The site addressed here, on a Toprim domain-containing protein from Bacilli, poses a problem of mixed chemistry. It combines a helix bearing both lysines and nonpolar side chains, a strand edge offering backbone hydrogen bonds, and a leucine-rich loop near the C-terminus. A binder must cover the nonpolar surface while accommodating the charged and polar groups beside it.

Target sequence: MKVIVVEGKSDKLRIAPLIAEPVTILCTNGTVSATRLEELLQPYEGQDMIILVDADSSGDKLRKLVKREFPEANHFYIDRRYKEVATTPLRILKDVLITANIQVNKLLIEG

Starting nanobody (VHH) sequence: QVQLVESGGGLVQPGGSLRLSCAASGSISRLVASGWYRQAPGKQRELVAHIDNYGLTSYADSVKGRFTISRDNAKNTVYLQMNSLKPEDTAVYYCNEERLKDDDNNPGAEILQISWGQGTQVTVSS

Backbone model:
């Protein structure tokens, strides 16, 4: 089962309707410490882990910790102009999920 | 466990209408999205209509303007209103739901689960 890591509940709620396969979704909930990150992610070590977090300074800090502690995790990025996953257009998020090899709902969503 | 039961299928003449219903019962996990799929004999199952938990709808090009997906949250029921039916719409129609379930073993994690109905036959014939 694939594991998707996002920062907050709004990010989770934005991407979940786009996904067409069972996945685990983990939220870091905006706080990022090495100890908390390890507690959250260690149960999923060895699974296909996908990091999709905001394009801001908190997201950058999270990615640095993940790269150090969980180097097998796969990082995917939104364009920095959108800032947050929750405010990224659905079409863009769908393309990112496809690139991450996640099955998505095939209908095109305009807007 | 969520159980999905479709109803409203049947035989209808071209140009006619049908309204499909998909009633959810059982566990009250957080609804994320609902969809209607169809599968004609010898063809792959295709998504024809989708509605997310914000009410945003999407449709396959072959049904745009003719089919409408809607949801009644009080009844835990999703509908597919099918108008101007064509012989090409003949298929078994399946509903599905996507719901988030807490992972009992790992607080802070949620599992996106997908449930399917058993299907209802729609036949459009003279």
């Amino acid at each position: 089962m694939k594991v998707i890591v996002v920062e907050g509940k709004s990010d989770k709620l934005r991407i979940a309707p786009l996904i067409a396969e069972p996945v685990t979704i983990l939220c870091t909930n905006g706080t990022v410490s090495a100890t908390r990150l390890e507690e959250l992610l260690q149960p999923y070590e060895g699974q296909d882990m996908i990091i999709l977090v905001d394009a801001d300074s908190s997201g950058d800090k999270l990615r640095k910790l993940v790269k150090r502690e969980f180097p097998e995790a796969n990082h995917f990025y939104i364009d920095r102009r959108y800032k947050e996953v929750a405010t990224t257009p659905l079409r863009i998020l769908k393309d990112v999920l496809i690139t991450a090899n996640i099955q998505v709902n095939k209908l095109l969503i305009e807007g | 466990q969520v159980q999905l039961v479709e109803s409203g299928g049947g035989l209808v003449q071209p140009g006619g209408s049908l309204r499909l219903s998909c009633a959810a019962s059982g566990s009250i996990s957080r609804l994320v999205a609902s969809g209607w799929y169809r599968q004609a004999p010898g063809k792959q199952r295709e998504l024809v209509a989708h509605i997310d938990n914000y009410g945003l709808t999407s449709y396959a090009d072959s049904v745009k303007g003719r089919f409408t997906i809607s949801r009644d949250n009080a009844k835990n029921t999703v509908y597919l209103q099918m108008n101007s039916l064509k012989p090409e719409d003949t298929a078994v129609y399946y509903c599905n739901e996507e719901r988030l379930k807490d992972d009992d073993n790992n607080p802070g994690a949620e599992i996106l689960q997908i449930s399917w109905g058993q299907g209802t036959q729609v036949t459009v014939s003279s």

Residues are numbered sequentially along each chain, without an antibody numbering scheme. All structures and effects on binding described here are computed, not measured. Each variant carries one mutation in the binder and is compared with the parent, the best design up to that point.

## L100D in CDR3

L100D puts a carboxylate in place of a leucine that only grazes target K12, L13 and I25. In the prediction, the change seems to hurt severely, and no reliable pose emerges. Although aspartate might pair with the lysine, the cost of stripping water from a charge near nonpolar residues probably dominates.

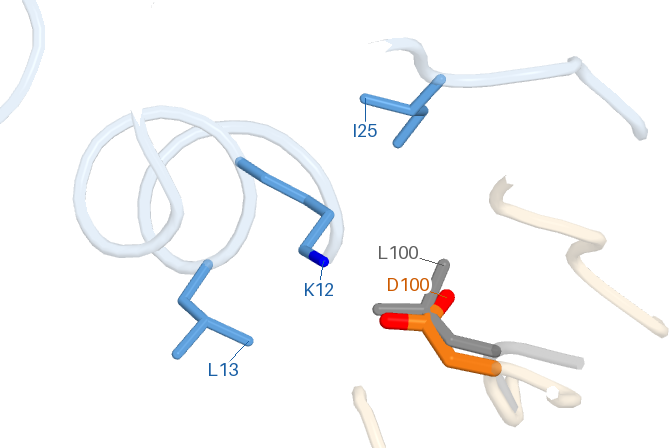
L100D laid onto the parent's pose near target K12, L13 and I25, with the old side chain gray, the new one orange and target residues blue. These views use one predicted model apiece and draw its polar contacts as dashes; the description keeps to bonds found in a majority of the models.

## L56I in CDR2

L56I rearranges the branching of a leucine that rests on target I109. The modelled interface is plausibly as stable as before. Isoleucine makes no lasting target contact, suggesting that the leucine's packing contributes little. The parent is retained.

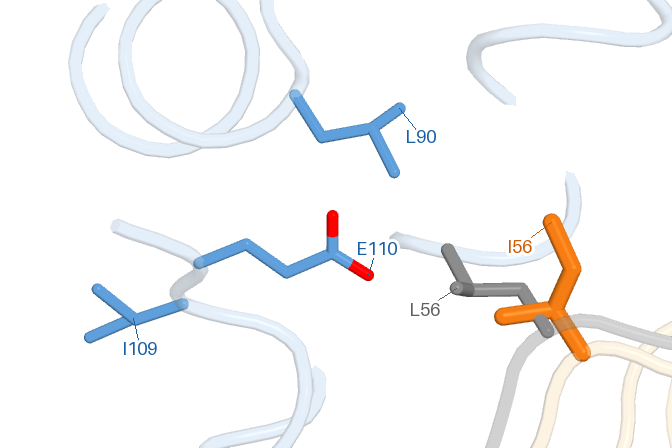
L56I with target L90, I109 and E110.

## N106S in CDR3

N106S shortens an asparagine that lies against target P43 and Y44 and hydrogen-bonds to the latter. The mutation is expected to leave affinity intact. Serine gives up P43 but keeps both the packing and the hydrogen bond with Y44, so a small hydroxyl appears able to replace the amide. With no gain, it is not adopted.

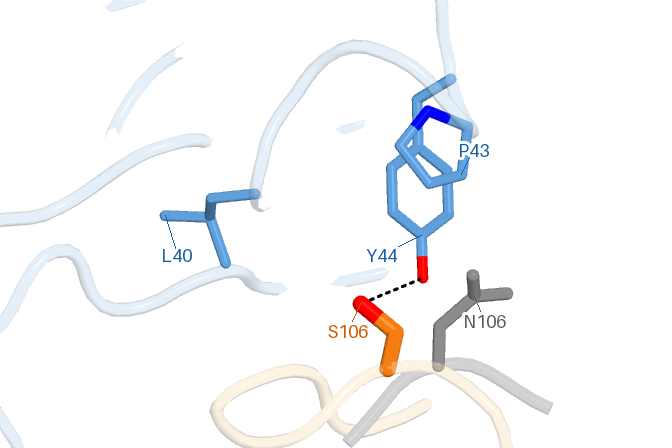
N106S with target L40, P43 and Y44.

## S58W in CDR2

S58W introduces a large indole where serine sits against target L107. Predicted affinity seems to diminish sharply, and the complex can no longer be modelled with confidence. The neighbouring surface is nonpolar, but there may be too little room for so large a ring.

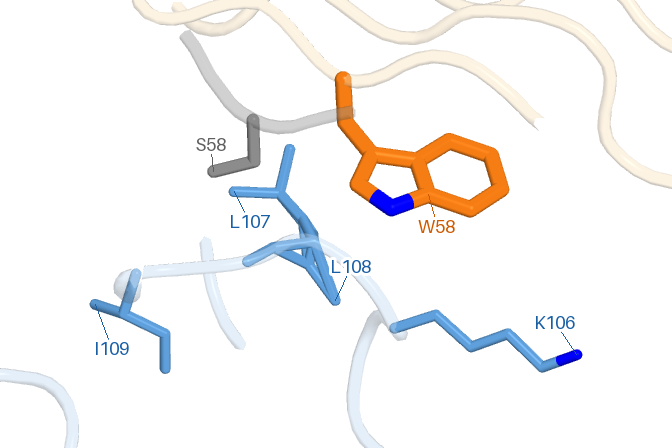
S58W with target K106, L107, L108 and I109.

## I114V in CDR3

I114V removes one carbon from an isoleucine that contacts target A20 and E21. The computed verdict is that it strongly destabilizes binding. No dependable pose remains to explain so large an effect, though the full isoleucine may be needed to seat this end of CDR3 against the target loop.

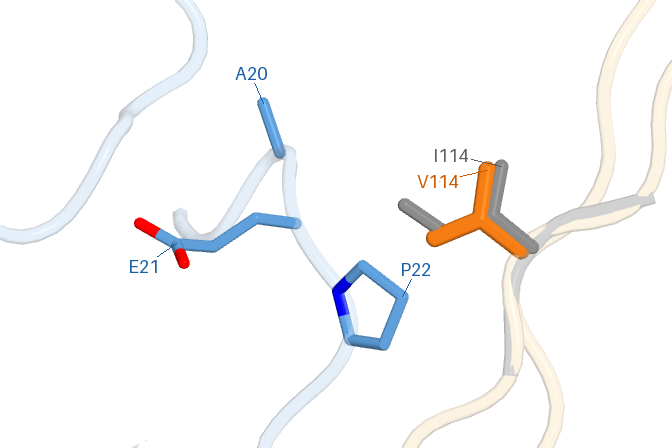
I114V with target A20, E21 and P22.

## L100Y in CDR3

L100Y places an aromatic ring at the leucine that brushes target K12, L13 and I25. The variant is predicted to be a far worse binder than the parent, and its placement is uncertain. Since both a small acid and a large ring fare badly, shape probably matters here alongside polarity.

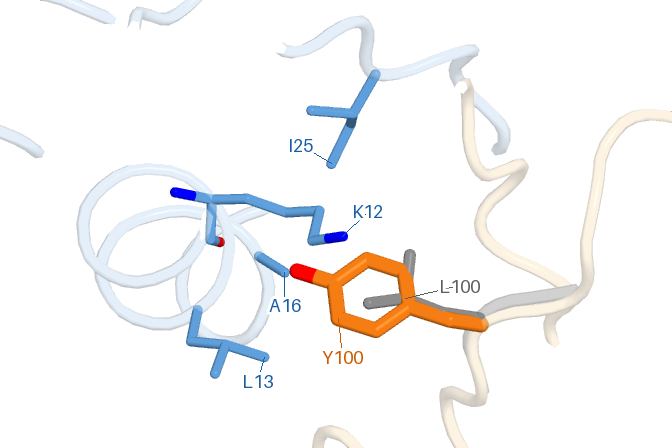
L100Y laid onto the parent's pose near target K12, L13, A16 and I25.

## L56A in CDR2

L56A cuts the leucine touching target I109 back to a methyl group. In the model, the change seems to do essentially nothing. Alanine has no persistent contact with the target, which strengthens the inference that this packing is dispensable.

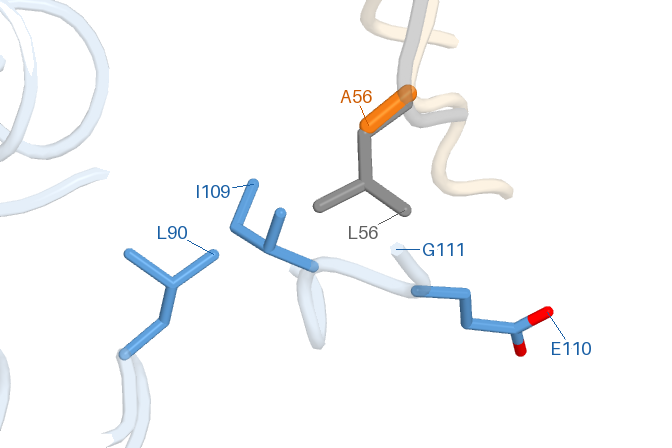
L56A with target L90, I109, E110 and G111.

## L56V in CDR2

L56V tests an intermediate size at the same contact with target I109. The predicted interface is plausibly about as stable as the parent's. Valine also fails to engage the target consistently, so the position appears indifferent among these aliphatic residues. Leucine stays.

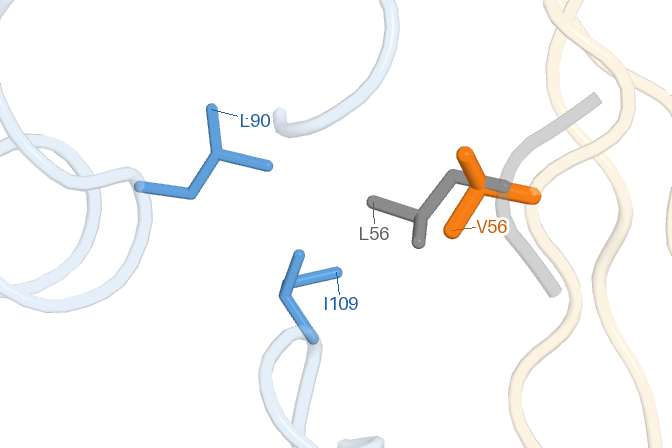
L56V with target L90 and I109.

## S58Y in CDR2

S58Y substitutes a phenol for the serine adjoining target L107. It is expected to lower affinity for the target. Tyrosine reaches target L90 and L108 but no longer packs on L107. As with tryptophan, bulk may disturb the close approach that serine allows, and the new contacts do not compensate.

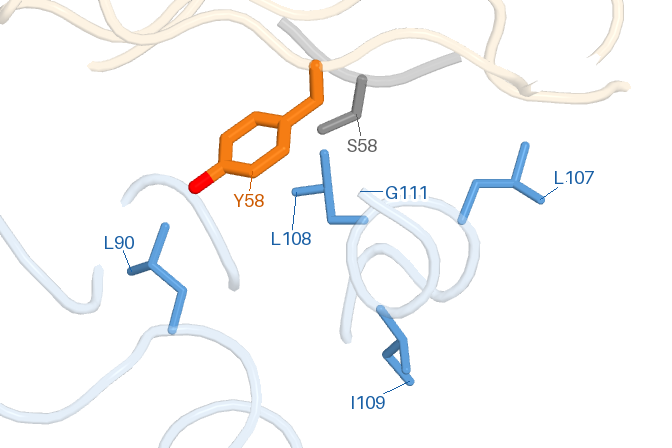
S58Y with target L90, L107, L108, I109 and G111.

## L100R in CDR3

L100R brings a long, positive side chain to the leucine's position at the fringe of target K12, L13 and I25. The mutation seems to diminish modelled affinity greatly, leaving no trustworthy pose. Repulsion from K12 could contribute, but aspartate fares as poorly, so losing a well-fitting nonpolar residue is the more general explanation.

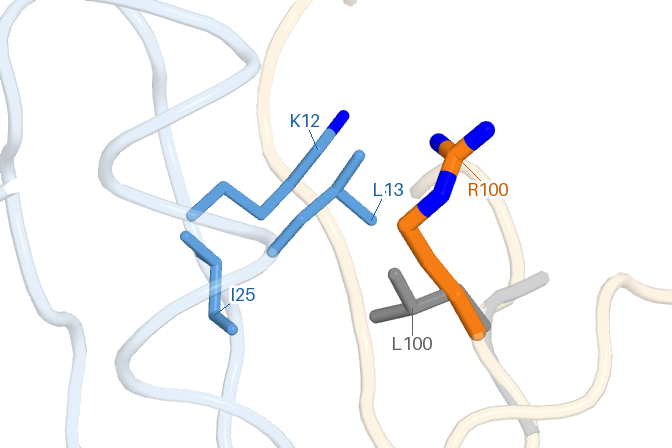
L100R laid onto the parent's pose near target K12, L13 and I25.

## Y59D in CDR2

Y59D exchanges a tyrosine in marginal contact with target L107 for a small acid. The computed effect on binding is neutral. Aspartate is equally peripheral to L107, which probably explains why so drastic a chemical change is tolerated. The starting design remains the parent.

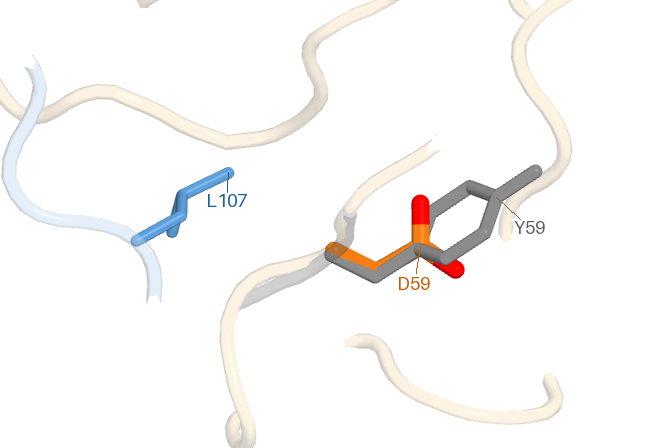
Y59D with target L107.

## Y54F in CDR2

Y54F removes the hydroxyl from a tyrosine that lightly touches target L13. The variant is predicted to bind better than the parent and takes its place. Phenylalanine's contact with L13 is still light, and binder R30 now lies near target K9, a pairing of like charges. These contacts do not explain the gain, although a less polar ring may suit the neighbouring leucine.

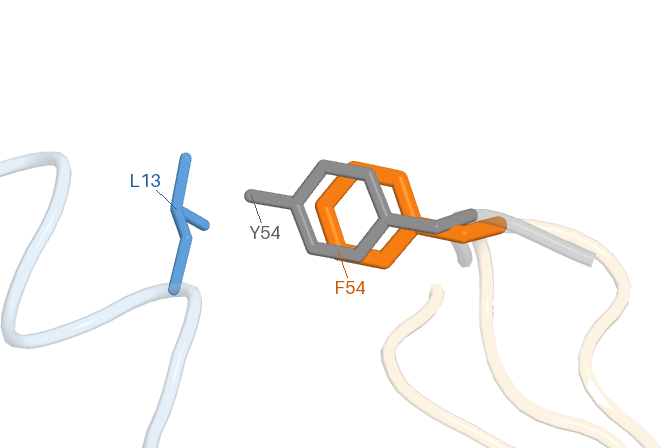
Y54F with target L13.

## S58D in CDR2

S58D, made in the Y54F parent, puts a negative charge at the serine that meets target L107. The change seems to hurt predicted binding badly. Aspartate still packs on L107, while binder R30 is no longer close to target K9. A carboxylate against a leucine probably pays for lost hydration, suggesting that charge is a liability here as well as bulk.

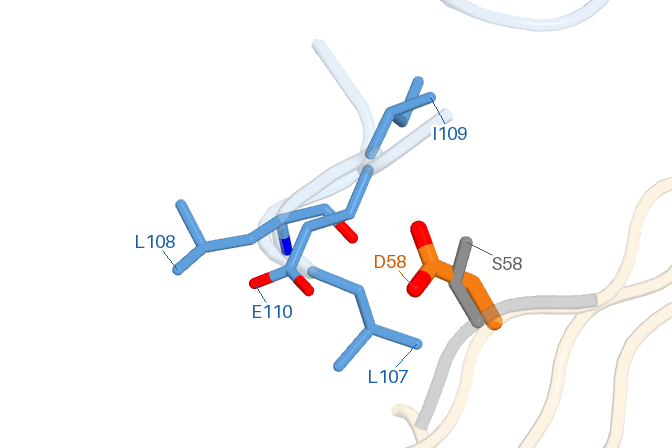
S58D with target L107, L108, I109 and E110.

## L100I in CDR3

L100I swaps leucine for its isomer at a position that, in the current parent, packs on target K12. The modelled interface is plausibly less stable. Isoleucine keeps the K12 contact, and binder R30 again loses its proximity to target K9. Neither clearly accounts for the decline, but branching closer to the backbone may fit less well, consistent with a preference for leucine's particular shape.

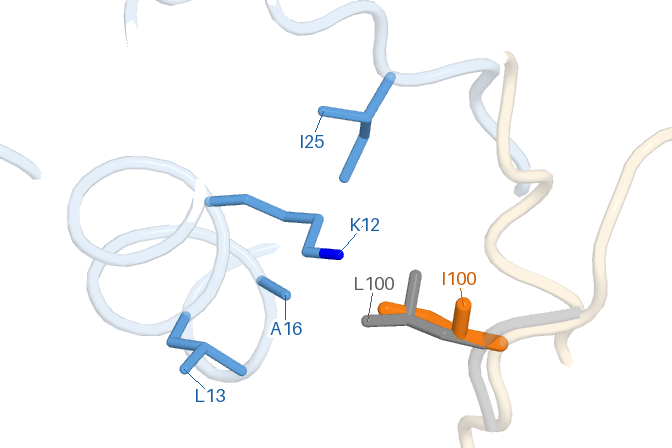
L100I with target K12, L13, A16 and I25.

## N53L in CDR2

N53L replaces an asparagine that skims target P17 with a nonpolar residue of similar size. It is expected to raise affinity substantially and is carried forward with Y54F. Leucine packs on target L13, while binder N106 loses its contact with target P43. Covering the helix's nonpolar face with hydrocarbon instead of an amide is the likely source of the gain.

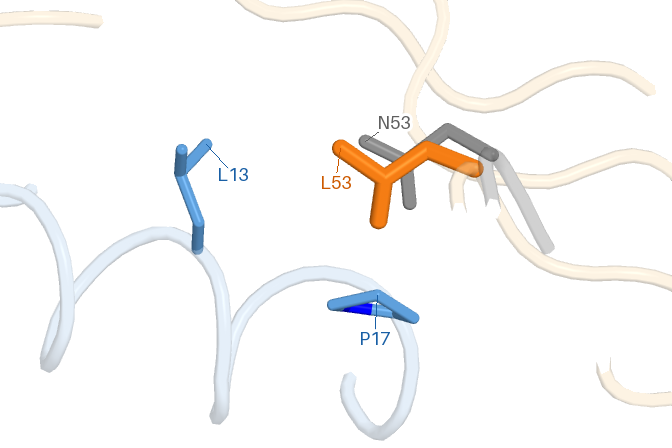
N53L with target L13 and P17.

## S58D with N53L/Y54F

S58D now enters the N53L/Y54F parent, again replacing the serine beside target L107. It seems to diminish predicted affinity, though less severely than before. Aspartate packs on target L107 and L108 and hydrogen-bonds to the L108 backbone. That bond may repay part of the cost of placing a charge among leucines, but serine is still preferred.

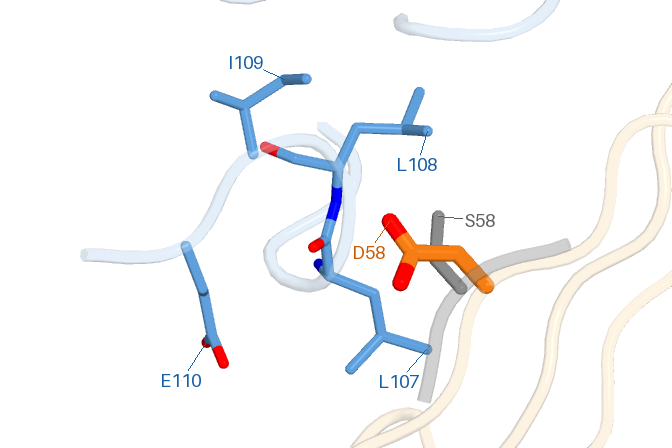
S58D with target L107, L108, I109 and E110.

## L31F in CDR1

L31F puts an aromatic ring in place of a leucine that has no consistent contact with the target. The computed verdict is that it stabilizes binding, and the mutation is kept. Phenylalanine makes no lasting target contact either, but binder L53 now packs on target P17. The benefit is therefore probably indirect, perhaps through the positioning of CDR1 against CDR2.

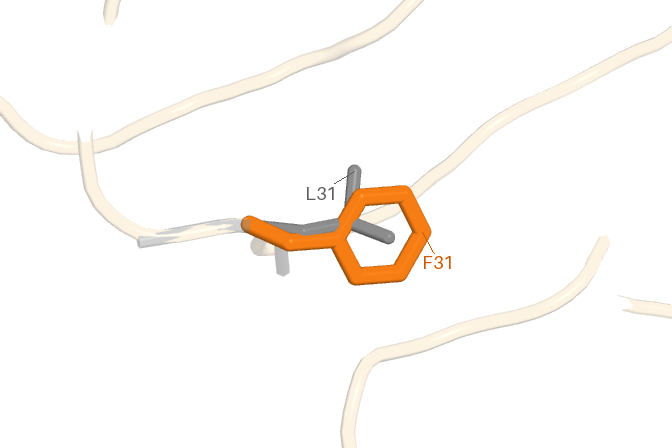
L31F, with no target residue close enough to be drawn.

## The resulting design

The best design overall is L31F/N53L/Y54F. It has a confidently modelled interface and is predicted to bind far better than the starting nanobody.

Final sequence: QVQLVESGGGLVQPGGSLRLSCAASGSISRFVASGWYRQAPGKQRELVAHIDLFGLTSYADSVKGRFTISRDNAKNTVYLQMNSLKPEDTAVYYCNEERLKDDDNNPGAEILQISWGQGTQVTVSS

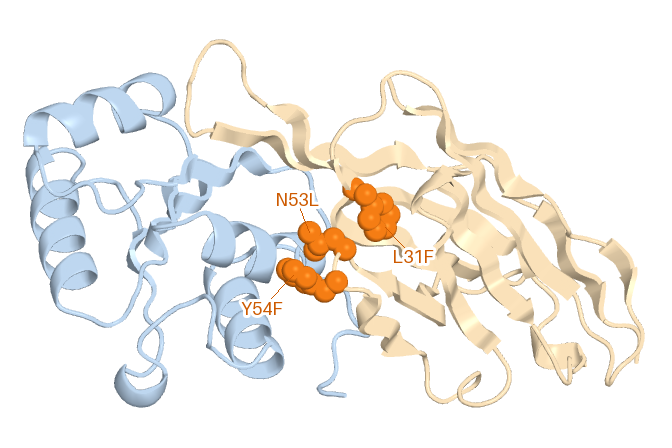
The final complex, with the target pale blue, the binder pale orange and the side chains changed by L31F/N53L/Y54F as orange spheres.

The predictions favor nonpolar coverage of the target helix. In the final model, binder V32, A33, D52 and L53 gather around target P17, and binder F54 packs on target L13. Leucine is preferred to asparagine at binder position 53 and phenylalanine to tyrosine at 54, while phenylalanine at 31 appears to help without touching the target.

CDR3 engages the target strand through backbone hydrogen bonds from binder E110 to target I25 and from binder L112 to target V23, with binder E110 also forming a salt bridge to target K12. These residues are never mutated, so their importance is inferred from structure alone. Nearby, the predictions favor leucine at binder position 100, against target K12, and isoleucine at 114, against target A20 and E21. Charge or a ring at 100, or shortening at 114, costs the model a reliable pose, and even isoleucine at 100 is disfavored.

Against target L107, the predictions favor a small, uncharged serine at binder position 58 and argue against aromatic bulk or an acid, even when these add contacts. Binder positions 56, 59 and 106 tolerate the substitutions tried, but show no predicted gain from them.